Nanobody mutations against a bacterial winged helix-turn-helix protein

The site on this bacterial winged helix-turn-helix domain-containing protein poses a mixed chemical problem. Its helices and loops set greasy leucines and prolines beside acidic and basic side chains, so a binder must cover nonpolar surface while accommodating charges and backbone groups. Every structure and outcome below came from structure prediction, and real binding may differ.

Target: MSIPKHDQIRVPALSLLADRGQLKLREFEQPLAKYFGLSDSEVQEEYDSGNGKIFYDRISWALSYMNMAGLLNKPKWGVYEINELGKERLKAPEVLNQFIAAQFTEQQVTWFNKPDSPVKRK

Starting nanobody: EVQLVESGGGLVQPGGSLRLSCAASGYDLSLYRRGWYRQAPGKGREFVAAIYVFGSTDYADSVKGRFTISRDNSKNTVYLQMNSLRAEDTAVYYCAAARSAYSPFRYWGQGTQVTVSS

Here is the predicted structure of the unmutated complex.
């Protein structure tokens, strides 16, 4: 499958926020789809269950993980921006996923697995 | 190893145009911030223009409206279109790259000479 996983989306999504400042979740989809070279059918592809679009859901997961790791602010409902820690971490993007993994506790992992969470673990 | 190679420099009369190119090799720079600096004789290196990963740009005041930076990630290349050239634009032009929007410019090309003279 050519649709990127959420941990492949994190650096491009942070870079998009660095370019644009503040974005709502749905505003990430088209610039990131273009970056990854996704076709329209890949962007619209849904889980076999019919429970939403795979790419959009993975963008949501990428943002949720970065927010819980302390890299983002939410200045208004539904709006994301990169914060000072996020800017510092983006200086060494090749280790961003390692940094994020180190921030999670057992309690946070349990929260992420709740059925109604926007972030789900496989 | 990231390598940057400038081209397109030369001699041009005032009011003329040149297009500089900076091809990168050794690594895909699509998530890098790219930029141009210049250095005139006896002066320090001066910022000219930068382009961010998703297309936002910055320009030095002295070149706004005359110079345009652009990028083509499929060719790993950035361009500087220089119009309405003036004698004070005479310099060696260096392209540069930074790992991300907030990283310092760490990678530099060899430079290409631009001379604006009648």
């Amino acid at each position: 499958m050519s649709i990127p996983k959420h941990d492949q989306i994190r650096v491009p999504a942070l870079s998009l926020l660095a370019d644009r400042g503040q974005l709502k979740l749905r505003e990430f989809e088209q610039p990131l789809a273009k970056y990854f070279g996704l076709s329209d059918s890949e962007v619209q592809e849904e889980y076999d269950s019919g429970n939403g679009k795979i790419f959009y859901d993975r963008i949501s997961w990428a943002l949720s993980y970065m927010n819980m790791a302390g890299l983002l602010n939410k200045p208004k409902w539904g709006v994301y921006e990169i914060n000072e820690l996020g800017k510092e971490r983006l200086k060494a993007p090749e280790v961003l996923n390692q940094f994020i993994a180190a921030q999670f506790t057992e309690q946070q992992v349990t929260w992420f697995n709740k059925p109604d969470s926007p972030v789900k673990r496989k | 190893e990231v390598q940057l190679v400038e081209s397109g420099g030369g001699l041009v009369q005032p009011g003329g145009s040149l297009r500089l190119s900076c091809a990168a090799s050794g690594y895909d720079l699509s998530l890098y911030r790219r930029g141009w600096y210049r250095q005139a004789p006896g002066k320090g290196r001066e910022f000219v223009a930068a382009i961010y990963v998703f297309g936002s740009t910055d320009y030095a005041d002295s070149v706004k409206g005359r110079f345009t930076i652009s990028r083509d990630n499929s060719k790993n290349t950035v361009y500087l279109q220089m119009n309405s050239l003036r004698a004070e634009d005479t310099a060696v032009y260096y392209c540069a790259a930074a790992r991300s929007a907030y990283s310092p410019f760490r990678y530099w090309g060899q430079g290409t000479q631009v001379t604006v003279s009648s």

Residues are numbered sequentially along each chain, without an antibody numbering scheme. In the starting model, the nanobody's CDR1 and CDR2 loops faced the target's helical surface around D19 and Y35, while CDR3 reached L90 through E94. All mutations were made in the nanobody.

Round 1 combined L31F, F54W and Y102A, and ranked far worse than the start. The nanobody's L31 had rested against target P12 and Y35, F54 against S15, L16, D19, P31 and Y35, and Y102 against A18, I82, K87, L90 and K91. The variant could not be placed reliably, and no single mutation could be blamed.

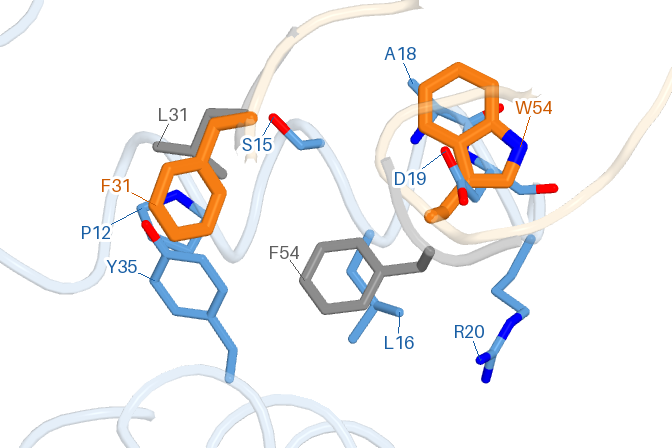
F54W and L31F laid onto the earlier pose near target P12, L16, D19 and Y35, with old side chains gray, new ones orange and target residues blue. Throughout, dashed lines are the polar contacts of just the one model drawn; the text follows the consensus of the predictions, so the two can differ.

Round 2 tried F54Y alone, which was predicted to destabilize the complex severely. No credible binding arrangement emerged. Tyrosine adds only a hydroxyl to this CDR2 ring, so the largely nonpolar patch around target L16, P31 and Y35 may lack room or a hydrogen-bond partner for it.

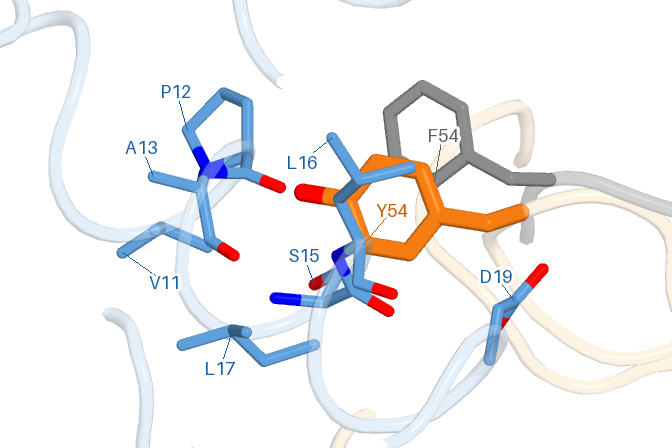
F54Y laid onto the earlier pose beside target P12, S15, L16 and D19.

Round 3 brought Y52G, G55D and R99E, and ranked better, becoming the running best. Position 52 still only grazed target D19, and position 55 kept its backbone hydrogen bond to it. The nanobody's S56 traded a bond to the D19 backbone for closer contact and new bonds from its own backbone and side chain. In CDR3, E99 still touched target P93, but a salt bridge with E94 became a like-charge pairing. The CDR2 adjustment may have outweighed that cost, though the mutations were not separated.

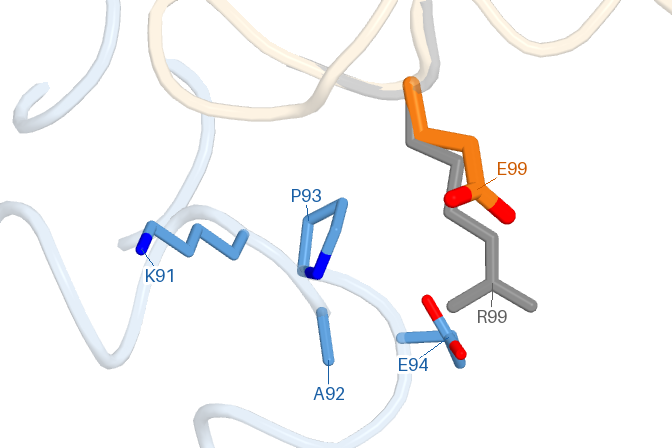
R99E beside target P93 and E94.

In round 4, V53T, S56D and S100E were together expected to hurt greatly. V53 had contacted target S15, S56 had bonded to D19, and S100 to the L90 backbone. The new pose was too uncertain to read. An aspartate beside D19 might be repelled, but the other mutations could equally be responsible.

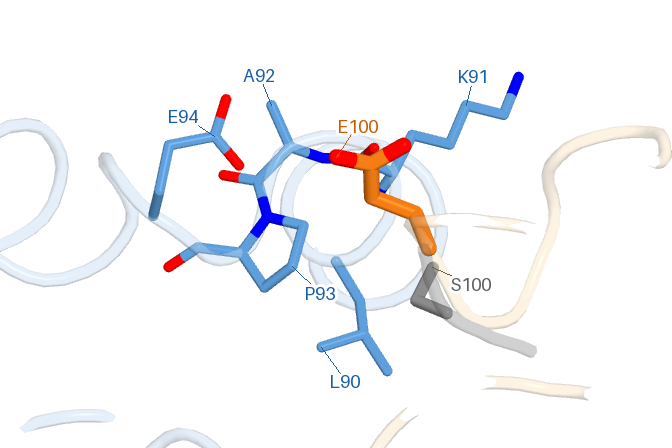
S100E laid onto the earlier pose near target L90, K91 and P93.

Round 5 made Y102A by itself and ranked far below the running best, with no dependable pose. This CDR3 ring had lain across target A18, I82, L90 and lysines K87 and K91, whose long carbon chains can suit an aromatic face. A methyl group probably covered too little of that surface.

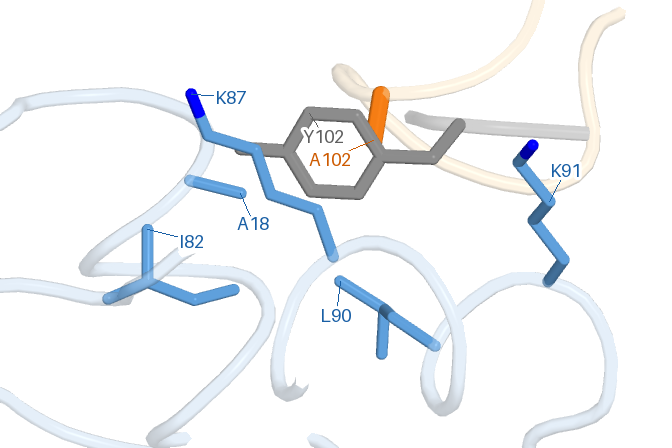
Y102A among target A18, I82, K87, L90 and K91.

G52I, F54L and Y102W, in round 6, were predicted to destabilize the complex strongly. They added bulk near target D19 and replaced both aromatic side chains at the interface, leaving the nanobody without a convincing placement. Staying hydrophobic was apparently not enough, although the individual effects remained unknown.

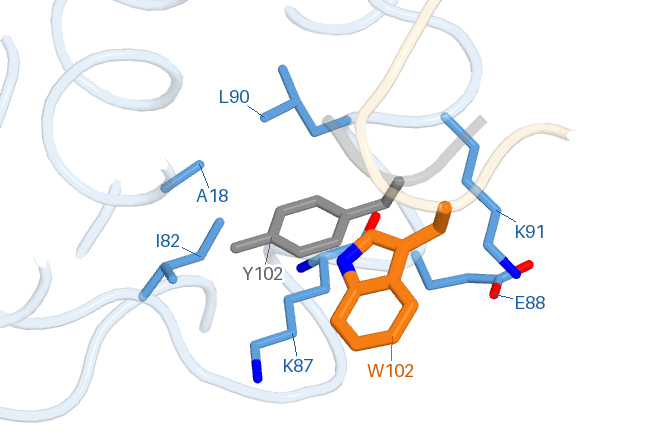
Y102W laid onto the earlier pose near target A18, I82, K87, L90 and K91.

Round 7 introduced V53A, which was expected to help and was carried forward. Alanine gave up valine's contact with target S15 but retained the backbone hydrogen bond to D19. The nanobody's E99 also no longer sat close to target E94. A smaller side chain may have let CDR2 settle more comfortably.

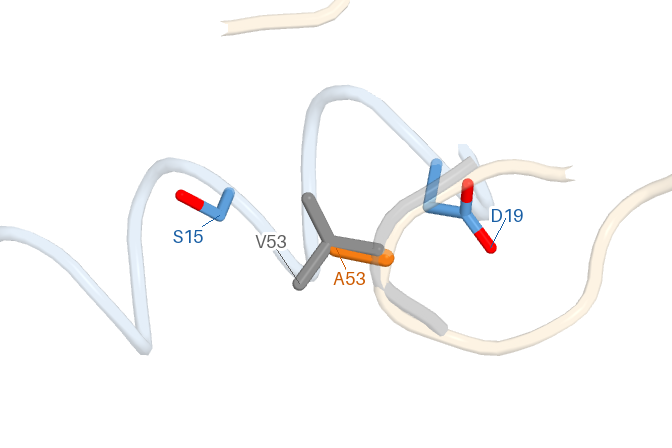
V53A next to target S15 and D19.

With E99L, round 8 ranked much worse. Glutamate had leaned against target P93, whereas leucine found no lasting contact. Since arginine had also reached P93, this position may prefer a long side chain with a water-compatible tip to a branched, greasy one.

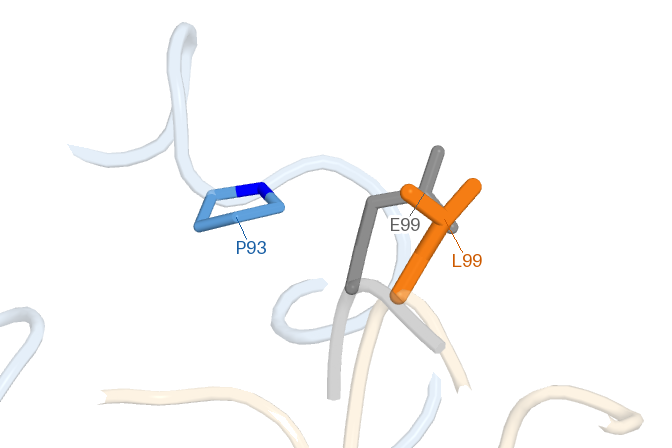
E99L near target P93.

Round 9 tested A101S in CDR3, and it was expected to hurt. Alanine had just brushed target A18, and serine brushed both A18 and D19 without forming a hydrogen bond. Such faint contacts did little to explain the decline.

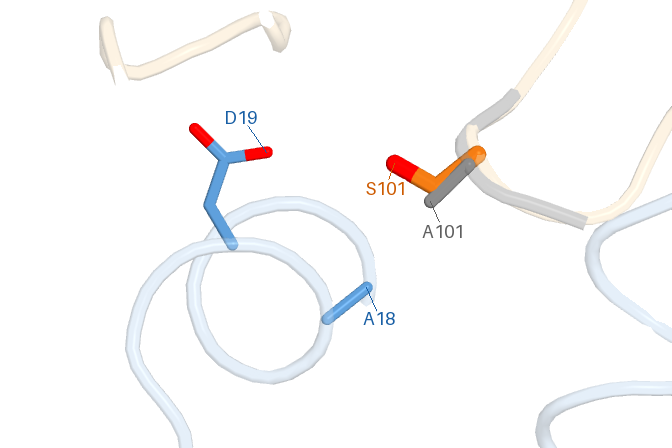
A101S beside target A18 and D19.

S103Y followed in round 10 and was predicted to destabilize the complex considerably. Serine had hydrogen-bonded to the backbone of target K91. Tyrosine merely lay against that residue, and the nanobody's Y102 lost its own K91 contact. The larger ring seemed to displace its neighbor while sacrificing a well-placed bond.

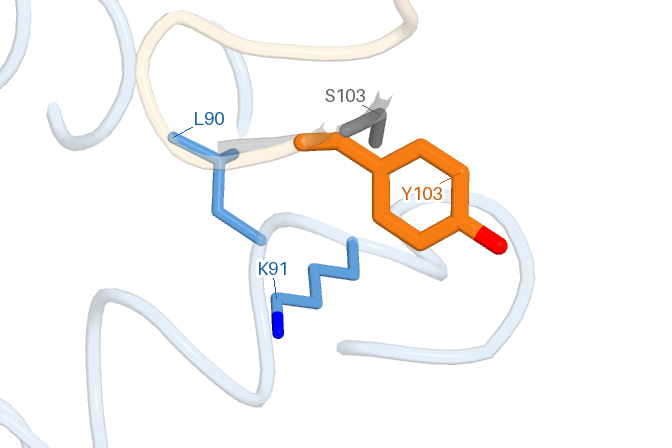
S103Y beside target L90 and K91.

Round 11 joined L31T, E99P and S100F, and ranked far worse. These positions had touched target P12 and Y35, P93, and L90, respectively, but the variant had no trustworthy pose. Less nonpolar surface in CDR1, a stiffer CDR3 or the missing serine hydroxyl could each have contributed.

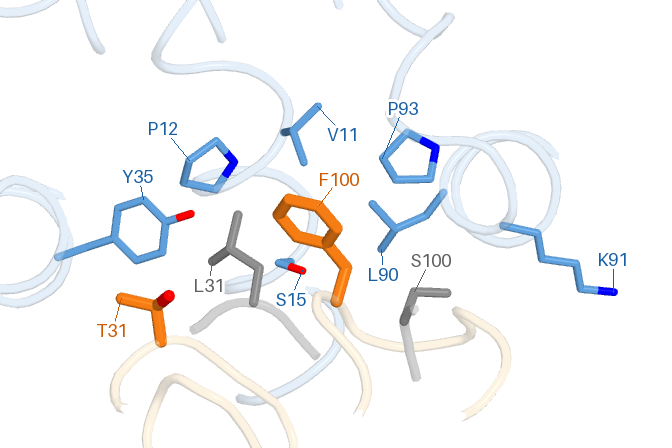
S100F and L31T with target P12, Y35, L90 and P93.

In round 12, S56R was predicted to stabilize the complex and became the running best. Arginine kept the backbone hydrogen bond and close contact with target D19 but lost serine's side-chain bond, and the nanobody's E99 again approached target E94. Positive charge near D19 may have been favorable, although no salt bridge appeared.

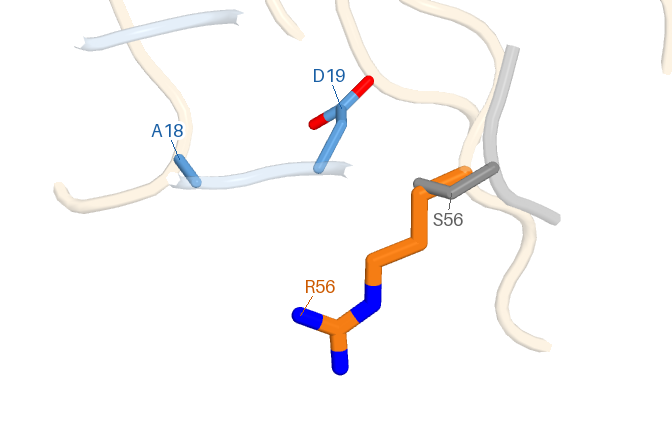
S56R near target A18 and D19.

Round 13 made S100M, which was expected to hurt substantially. Methionine touched target L90 and P93 but could not replace serine's hydrogen bond to the L90 backbone. The nanobody's R56 also lost its backbone bond to D19, and E99 left P93 and E94, suggesting that the extra bulk shifted both loops.

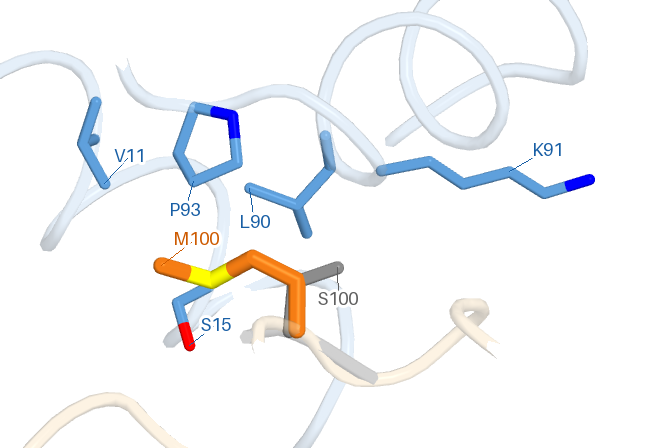
S100M among target S15, L90, K91 and P93.

S100P, in round 14, ranked far behind the running best. Proline likewise contacted target L90 and P93 without the hydrogen bond. The nanobody's L31 gained contact with V11 and A101 with L90, but A53 lost its bond to D19 and F54 lost Y35. The added nonpolar contacts apparently did not compensate.

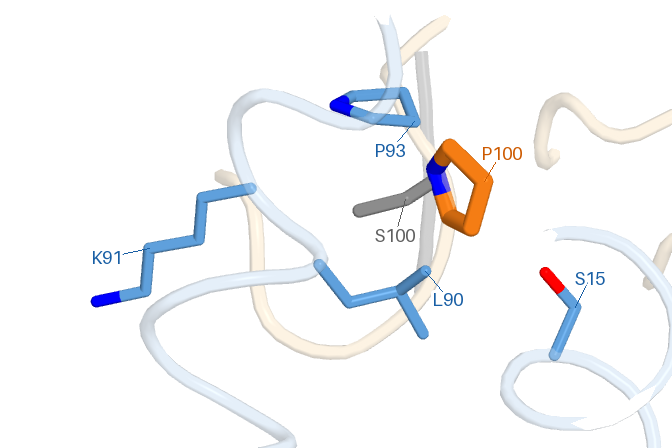
S100P near target S15, L90, K91 and P93.

Round 15 combined L31H, D55S and Y102F, and a large destabilization was predicted. H31 exchanged target P12 for V11 and hydrogen-bonded to Y35, which the nanobody's S30 now also touched. S55 kept the backbone bond to D19, and F102 retained tyrosine's contacts with A18, K87, L90 and K91. With so much preserved, the contacts offered no clear cause.

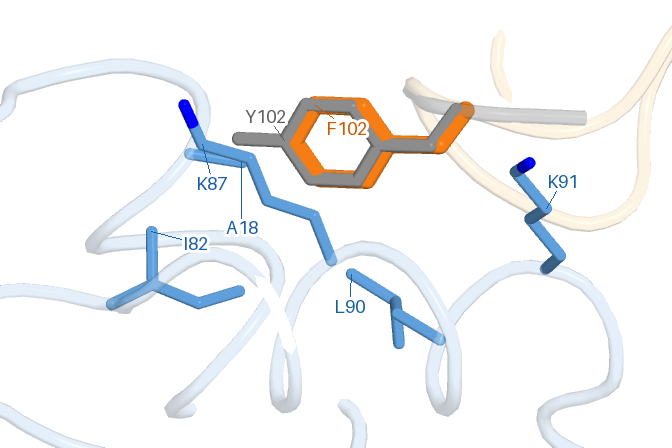
Y102F among target A18, I82, K87, L90 and K91.

Round 16 tried S100D and ranked much worse. Aspartate touched target L90 and K91 but lost the bond to the L90 backbone, while the nanobody's S103 lost its bond to K91 and E99 moved off P93. A carboxylate cannot donate to a backbone carbonyl, so the missing hydroxyl plausibly linked the declines with methionine, proline and aspartate.

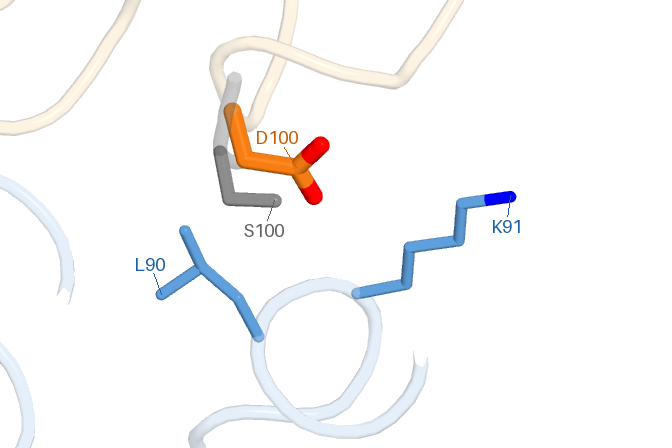
S100D beside target L90 and K91.

The overall best was the round 12 design, carrying Y52G, V53A, G55D, S56R and R99E. It ranked far better than the start, with a confidently predicted interface.

Final nanobody: EVQLVESGGGLVQPGGSLRLSCAASGYDLSLYRRGWYRQAPGKGREFVAAIGAFDRTDYADSVKGRFTISRDNSKNTVYLQMNSLRAEDTAVYYCAAAESAYSPFRYWGQGTQVTVSS

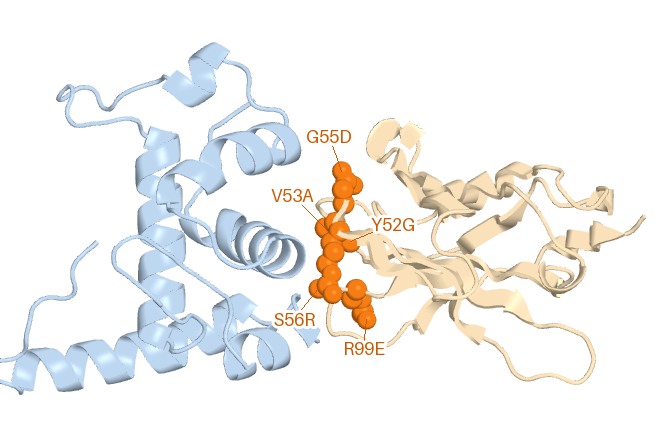
The final complex, with the target pale blue, the nanobody pale orange and side chains that differ from the start as orange spheres.

For this target, the predictions favor aromatic side chains at both ends of the interface: phenylalanine at nanobody position 54 against target L16, P31 and Y35, and tyrosine at 102 across A18, K87, L90 and K91. They favor CDR2 backbone hydrogen bonds from positions 53 through 56 to target D19, with small alanine at 53 and arginine at 56. Serines at 100 and 103 suit the backbone of target L90 and K91, and a long polar side chain at 99 suits P93, even with a like charge nearby. Leucine at 31 covers target P12 and Y35, though it was never changed alone. The predictions argue against a hydroxyl at 54 or 101, alanine at 102, leucine at 99, and trading either CDR3 serine's hydrogen bond for extra surface contact.